How can a binder cover a patch of nonpolar side chains while also satisfying the charged residues around it? That is the problem posed by this site on a winged helix-turn-helix transcriptional regulator from Comamonadaceae.

Target sequence: MKASAPKTRADSLKQPSPWDKLAADGHGLEVPDFLTTLVVNTGNALKRHVTLPYAREFGLSMAEWRILSVLAHAREIPFSRLVVAAATDKGQLSRMLRSMQERGLVKTVSEGAGSRKKVTCFVSPQGLKLYNQVMPIARKRQAEMIGHLSADERRVIYGALRRLQSLCGPQDEDSAWEE

Starting minibinder, 65 residues: MDEEEREAFKDFLRDIYEEAGLEAMLRTMYYFYKDAKNPEDLLEVIREALGEEALEAFLEYRRSQ

Computed backbone of the complex, before any changes:
């Protein structure tokens, strides 16, 4: 018996898109269909629907969870690298780290003086423990959302995102946000 | 330091040692030790988590700072 997989539903890979016949100068491409627009809007929607519920369950804001996860992975990281990794400005990061340190989740160490002052950020024992408590739930929520995609969609989107990241290059500490 | 905090600290030290090695563990622990409310508790945590040789290494590291 020979069986072909039935067409169970339309997915986004089979629908026409404004990118199918993209001119070299982008003629006709509208802002809502810009790559950056779609990625940012989708990312924000995913944060709201996937990440916020489990971060909030553990008393963390979205930004605090991001900082905690970066620190838990790195164990220690210079403040300037954390600014880049958390995609935030220095003032906001400094205030958040102070609040998180008051909660016992992180530790910062300052060495030197004046313009040569170096700040290093650490996850704390309690911070690492909290991270490890969140991760099983976070993994489950991520898998549930990814599960809404077909196998082909998962493969294509993952490969495309990694390629785009590679084309943009590694994050550069000297190009920290100035806004 | 209560028992839950002590266990969390032991797990933390073991994790750093396993992932990044002895020097990283000593450096990290020294930063927590300097600001510790009860630094003698942290010496016991090192011994309990990683043994007497790790404690001796930490004491030598502390002296060199």
């Amino acid at each position: 018996m020979k069986a072909s997989a039935p067409k169970t539903r339309a997915d986004s890979l089979k629908q026409p898109s404004p990118w199918d016949k993209l001119a070299a100068d982008g003629h006709g491409l509208e802002v809502p269909d810009f790559l950056t627009t779609l990625v940012v809007n989708t990312g924000n929607a995913l944060k709201r629907h996937v990440t916020l519920p489990y971060a909030r369950e553990f008393g963390l804001s979205m930004a605090e969870w991001r900082i905690l996860s970066v620190l838990a992975h790195a164990r220690e990281i210079p403040f300037s690298r954390l600014v880049v990794a958390a995609a935030t400005d220095k003032g906001q990061l400094s205030r958040m780290l102070r609040s998180m340190q008051e909660r016992g989740l992180v530790k910062t160490v300052s060495e030197g003086a004046g313009s040569r002052k170096k700040v290093t950020c650490f996850v704390s024992p309690q911070g690492l423990k909290l991270y490890n408590q969140v991760m099983p739930i976070a993994r489950k929520r991520q898998a549930e959302m990814i599960g809404h995609l077909s196998a082909d969609e998962r493969r294509v989107i993952y490969g495309a995102l990694r390629r785009l990241q590679s084309l943009c290059g590694p994050q550069d500490e000297d190009s920290a946000w100035e806004e | 330091m209560d028992e839950e905090e002590r266990e969390a600290f032991k797990d933390f030290l073991r994790d750093i040692y396993e992932e990044a090695g002895l020097e990283a563990m000593l450096r990290t622990m020294y930063y927590f030790y300097k600001d510790a409310k009860n630094p003698e508790d942290l010496l016991e945590v090192i011994r309990e988590a990683l043994g007497e040789e790790a404690l001796e290494a930490f004491l030598e590291y502390r002296r060199s700072q």

The target's V109, F122, V123, P125 and L128 supply nonpolar surface, while R75, E76, K107, E111 and K129 supply charge. The binder meets them with its first two helices. All structures and shifts in binding described here are computed, not measured.

Trial 1. What happens with E5S and F9N, both in the binder's first helix?

Result: Predicted affinity is far lower, so the starting design remains the current lead. Binder F9 rests on target P125, while E5 only grazes target Q126. The variant cannot be placed reliably. Losing the nonpolar contact is a plausible cause, but the two changes are not separated.

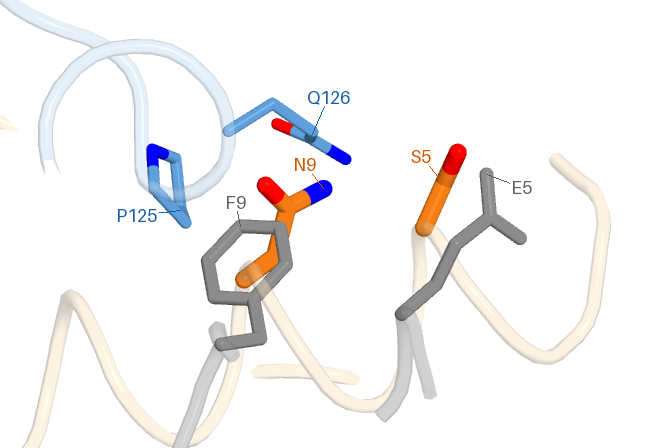
F9N and E5S near target P125 and Q126, with old side chains in gray, new ones in orange and target residues in blue. In every panel, a dashed line is a polar contact in that particular model; the text counts only contacts that most of the models share.

Trial 2. How does the first helix take F9I together with D15R?

Result: The pair comes out far behind in the prediction, with no dependable pose. Binder D15 forms a salt bridge with target R75 and lies against L128. Isoleucine keeps position 9 nonpolar, so suspicion falls on the new arginine, which could repel R75.

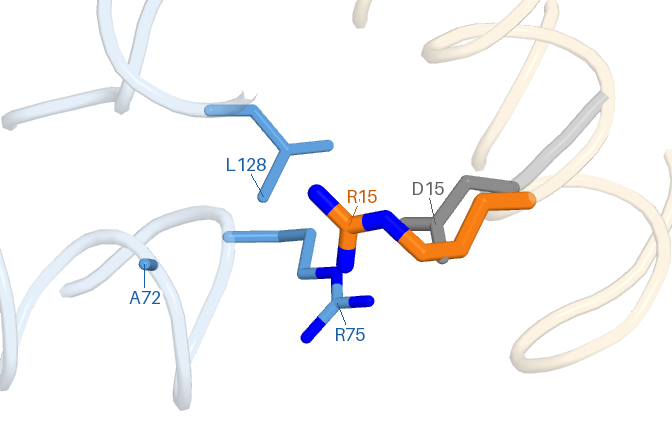
D15R, with the variant laid onto the earlier pose, beside target A72, R75 and L128.

Trial 3. What does R27K, in the binder's second helix, do?

Result: It gives a poorer predicted binder. Binder R27 pairs with target E76, and with lysine the pose becomes uncertain. The charge is unchanged, which suggests that arginine's reach or its broad hydrogen-bonding group matters.

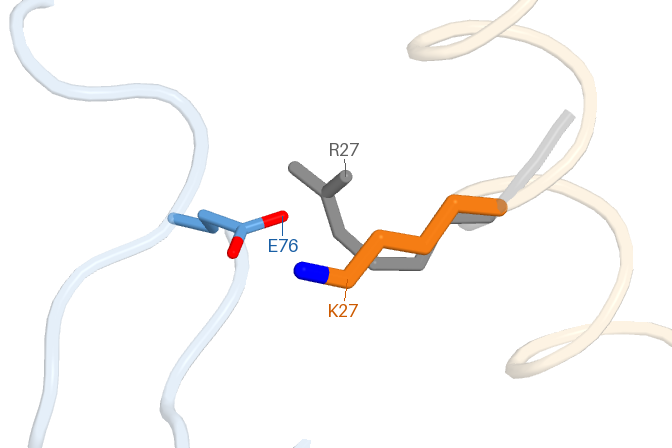
R27K beside target E76.

Trial 4. What about Y31D, one turn further along?

Result: This variant underperforms badly in silico. Binder Y31 lies across target V109, E111 and F122 and hydrogen-bonds to E111. No trustworthy pose emerges for aspartate, which probably covers too little surface and may be repelled by E111.

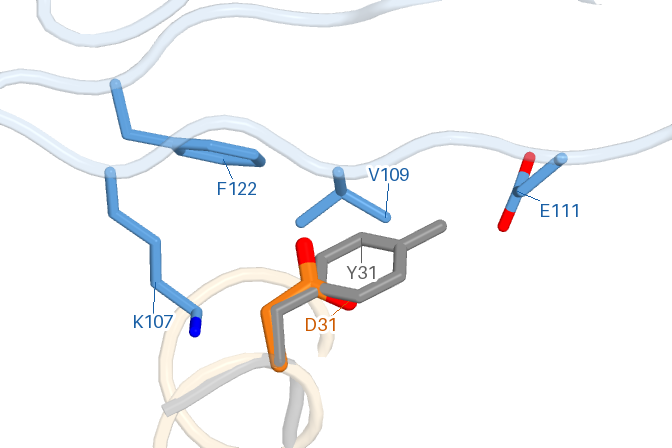
Y31D, with the variant laid onto the earlier pose, among target K107, V109, E111 and F122.

Trial 5. How do F12L in the first helix and Y31E in the second fare together?

Result: Predicted affinity falls sharply, and the binder's placement is unclear. Binder F12 covers target V123, S124, P125 and L128. Leucine offers less surface, and glutamate replaces the ring at 31 with a charge, so either change could be responsible.

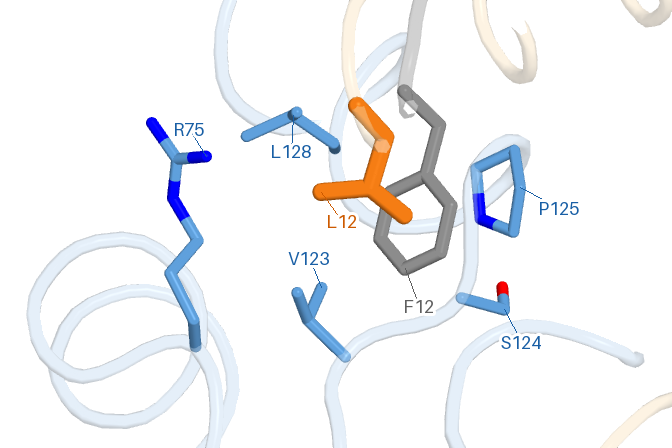
F12L with target R75, V123, S124, P125 and L128.

Trial 6. What if R27K is combined with D35E, also in the second helix?

Result: The combination is a much poorer predicted binder, without a reliable pose. In the current lead, R27 and D35 form salt bridges with target E76 and K107, respectively. R27K alone costs less, suggesting that lengthening the acid at 35 adds to the damage.

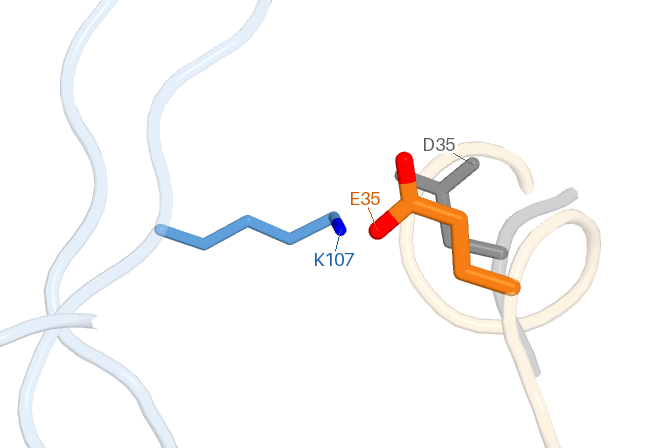
D35E beside target K107.

Trial 7. What follows from E19H, late in the first helix?

Result: The variant comes out ahead in the prediction and becomes the current lead. Binder E19 only brushes target R75, whereas histidine settles against it. A flat ring can lie along arginine's flat charged group, which may explain the gain.

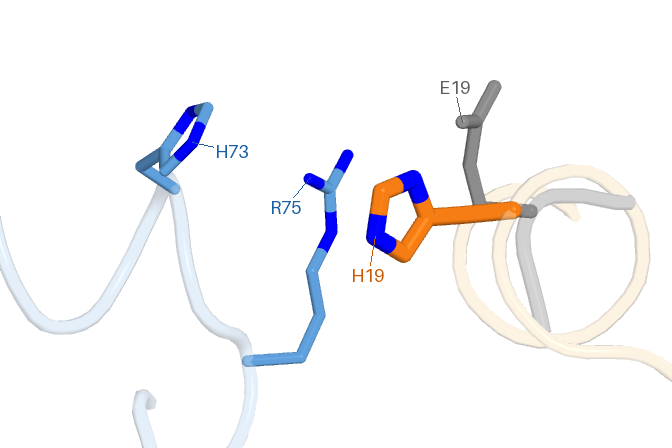
E19H near target H73 and R75.

Trial 8. How does the design respond to M29F in the second helix?

Result: Predicted affinity is higher, and F29 joins H19 in the current lead. Neither methionine nor phenylalanine touches the target consistently, so the contacts do not explain this. An effect on the binder's own packing is possible.

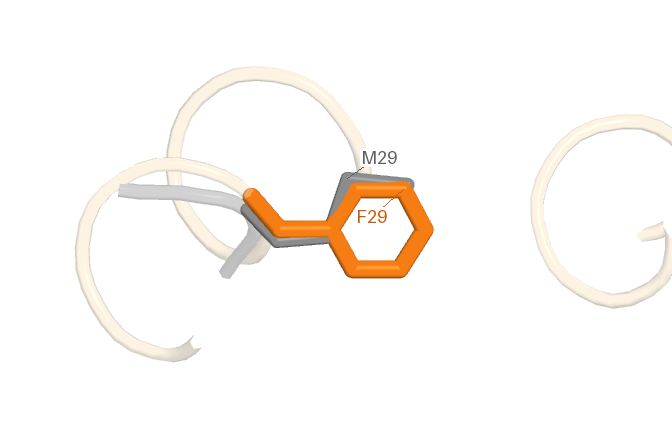
M29F, with no target residue close enough to be drawn.

Trial 9. What does D15P do in the first helix?

Result: It falls far behind the current lead in the prediction. The salt bridge to target R75 and the contact with L128 disappear, and proline scarcely reaches R75. Binder A8 newly meets target P125, apparently without compensating. Proline may also distort the helix.

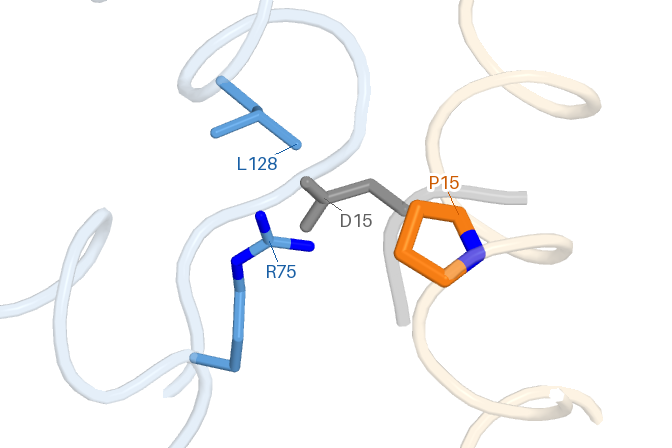
D15P with target R75 and L128.

Trial 10. And E4D with H19E, toward opposite ends of that helix?

Result: This pair underperforms in silico. Binder E4 lies against target K129 and forms a salt bridge with it, but the shorter aspartate only skims K129 and Q126. H19E undoes the earlier favorable change, loosening the contact with target R75, so the cost of E4D itself is unknown.

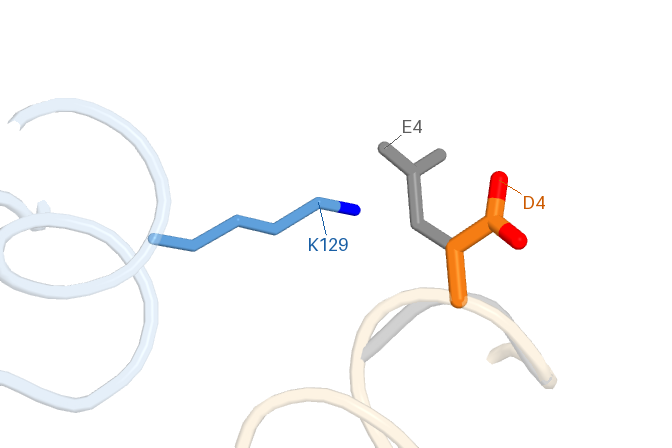
E4D beside target K129.

Trial 11. What is the effect of R27Y in the second helix?

Result: Predicted affinity is lower. Tyrosine finds target F122 but gives up the salt bridge to E76. Together with the lysine result, this suggests that arginine is particularly suited to the position.

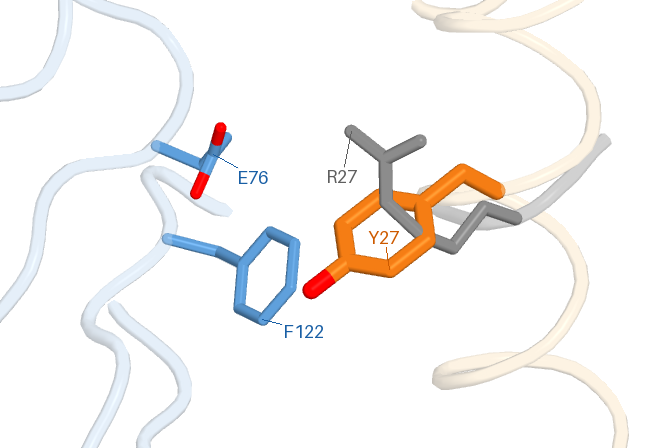
R27Y with target E76 and F122.

Trial 12. How does Y31D fare now that the binder carries H19 and F29?

Result: It is again a far poorer predicted binder. The binder adopts a different pose, in which D31 pairs with target K107. That salt bridge seems a poor exchange for tyrosine's contacts with target V109, E111 and F122.

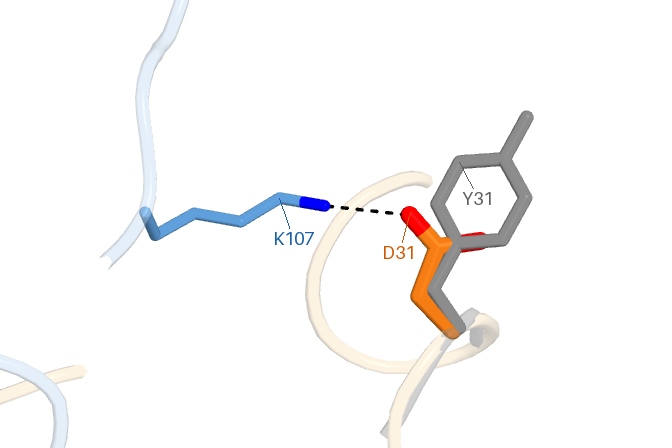
Y31D near target K107, with the old binder laid onto the new pose.

Trial 13. What comes of A20K in the first helix plus A49S in the third?

Result: The pair outperforms the current lead in silico, and both changes are kept. Neither alanine makes lasting contact with the target, nor does S49, but K20 lies against target R75. Despite their like charges, long side chains can touch through their hydrocarbon portions. That contact may help, although neither change is tested alone.

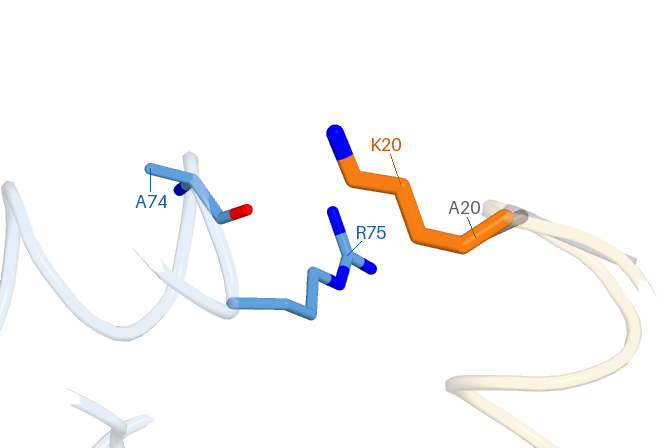
A20K near target A74 and R75.

Trial 14. Where does F32N, in the second helix, leave the design?

Result: Predicted affinity is much lower. Binder F32 spans target K107, S124 and P125, while asparagine hardly reaches P125. Binder H19 also loses its hydrogen bond to target R75, and binder T28 its contact with target F122, so the ring may help seat the whole interface.

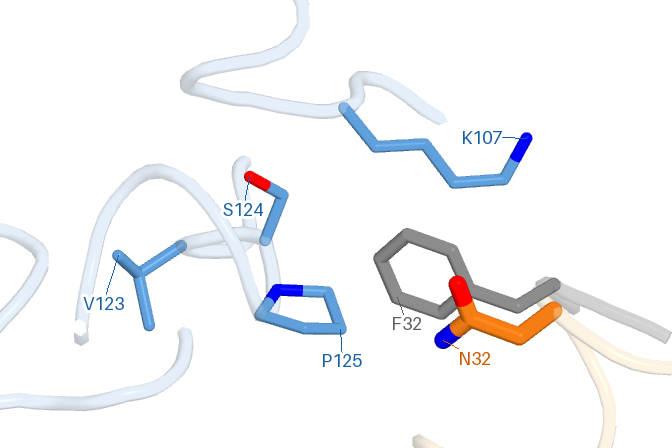
F32N with target K107, V123, S124 and P125.

Trial 15. What happens with F9V and Y31I, one on each contacting helix?

Result: The prediction is about level, and the current lead stays. Valine still rests on target P125. Isoleucine keeps target V109 and F122 and adds K107, although the contacts with E111 go, as does binder T28's contact with F122. Smaller nonpolar side chains appear adequate here, at least in combination.

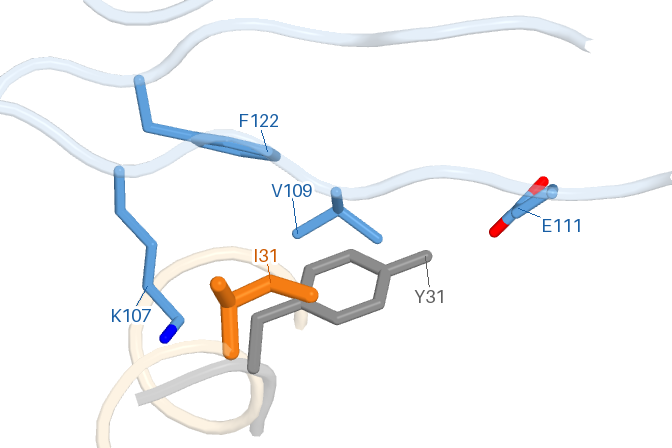
Y31I among target K107, V109, E111 and F122.

Trial 16. How do A8D in the first helix and F32Y in the second perform?

Result: They come out far behind in the prediction. Binder A8 only grazes target P125 and K129, whereas D8 gains a salt bridge to K129. Y32 keeps target K107 and P125 but loses S124. The added hydroxyl or the new charge may fit poorly, but the contacts do not readily explain so large a loss.

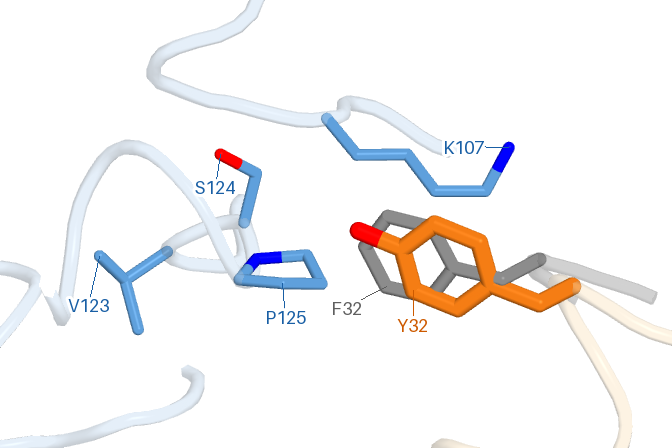
F32Y with target K107, V123, S124 and P125.

The best design is the one from trial 13. It carries E19H, A20K, M29F and A49S, has a confidently modelled interface, and is a far better predicted binder than the start.

Final sequence: MDEEEREAFKDFLRDIYEHKGLEAMLRTFYYFYKDAKNPEDLLEVIRESLGEEALEAFLEYRRSQ

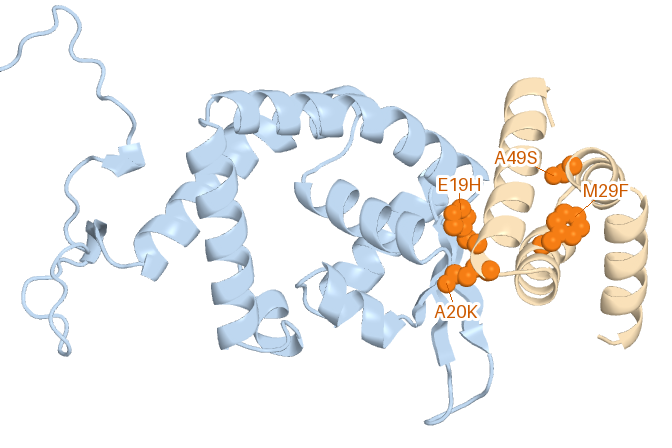
The final complex, with the target in pale blue, the binder in pale orange and side chains that differ from the start as orange spheres.

Against this target, the predictions favor a nonpolar center with well-matched charges around it. Binder F12 and F32 cover the surface around target P125, with the clearest evidence for F32. Binder positions 9 and 31 seem to need nonpolar surface, though not necessarily rings. At the edge, the favored design pairs binder E4, D15, R27 and D35 with target K129, R75, E76 and K107, respectively, and gathers binder I16, H19 and K20 around R75. Away from the contacts, phenylalanine is favored at binder position 29.

The predictions argue against aspartate at 31, asparagine at 32, proline at 15, and lysine or tyrosine at 27. They also caution against assuming that side chains of the same charge are interchangeable, or that a new salt bridge will repay lost nonpolar contact.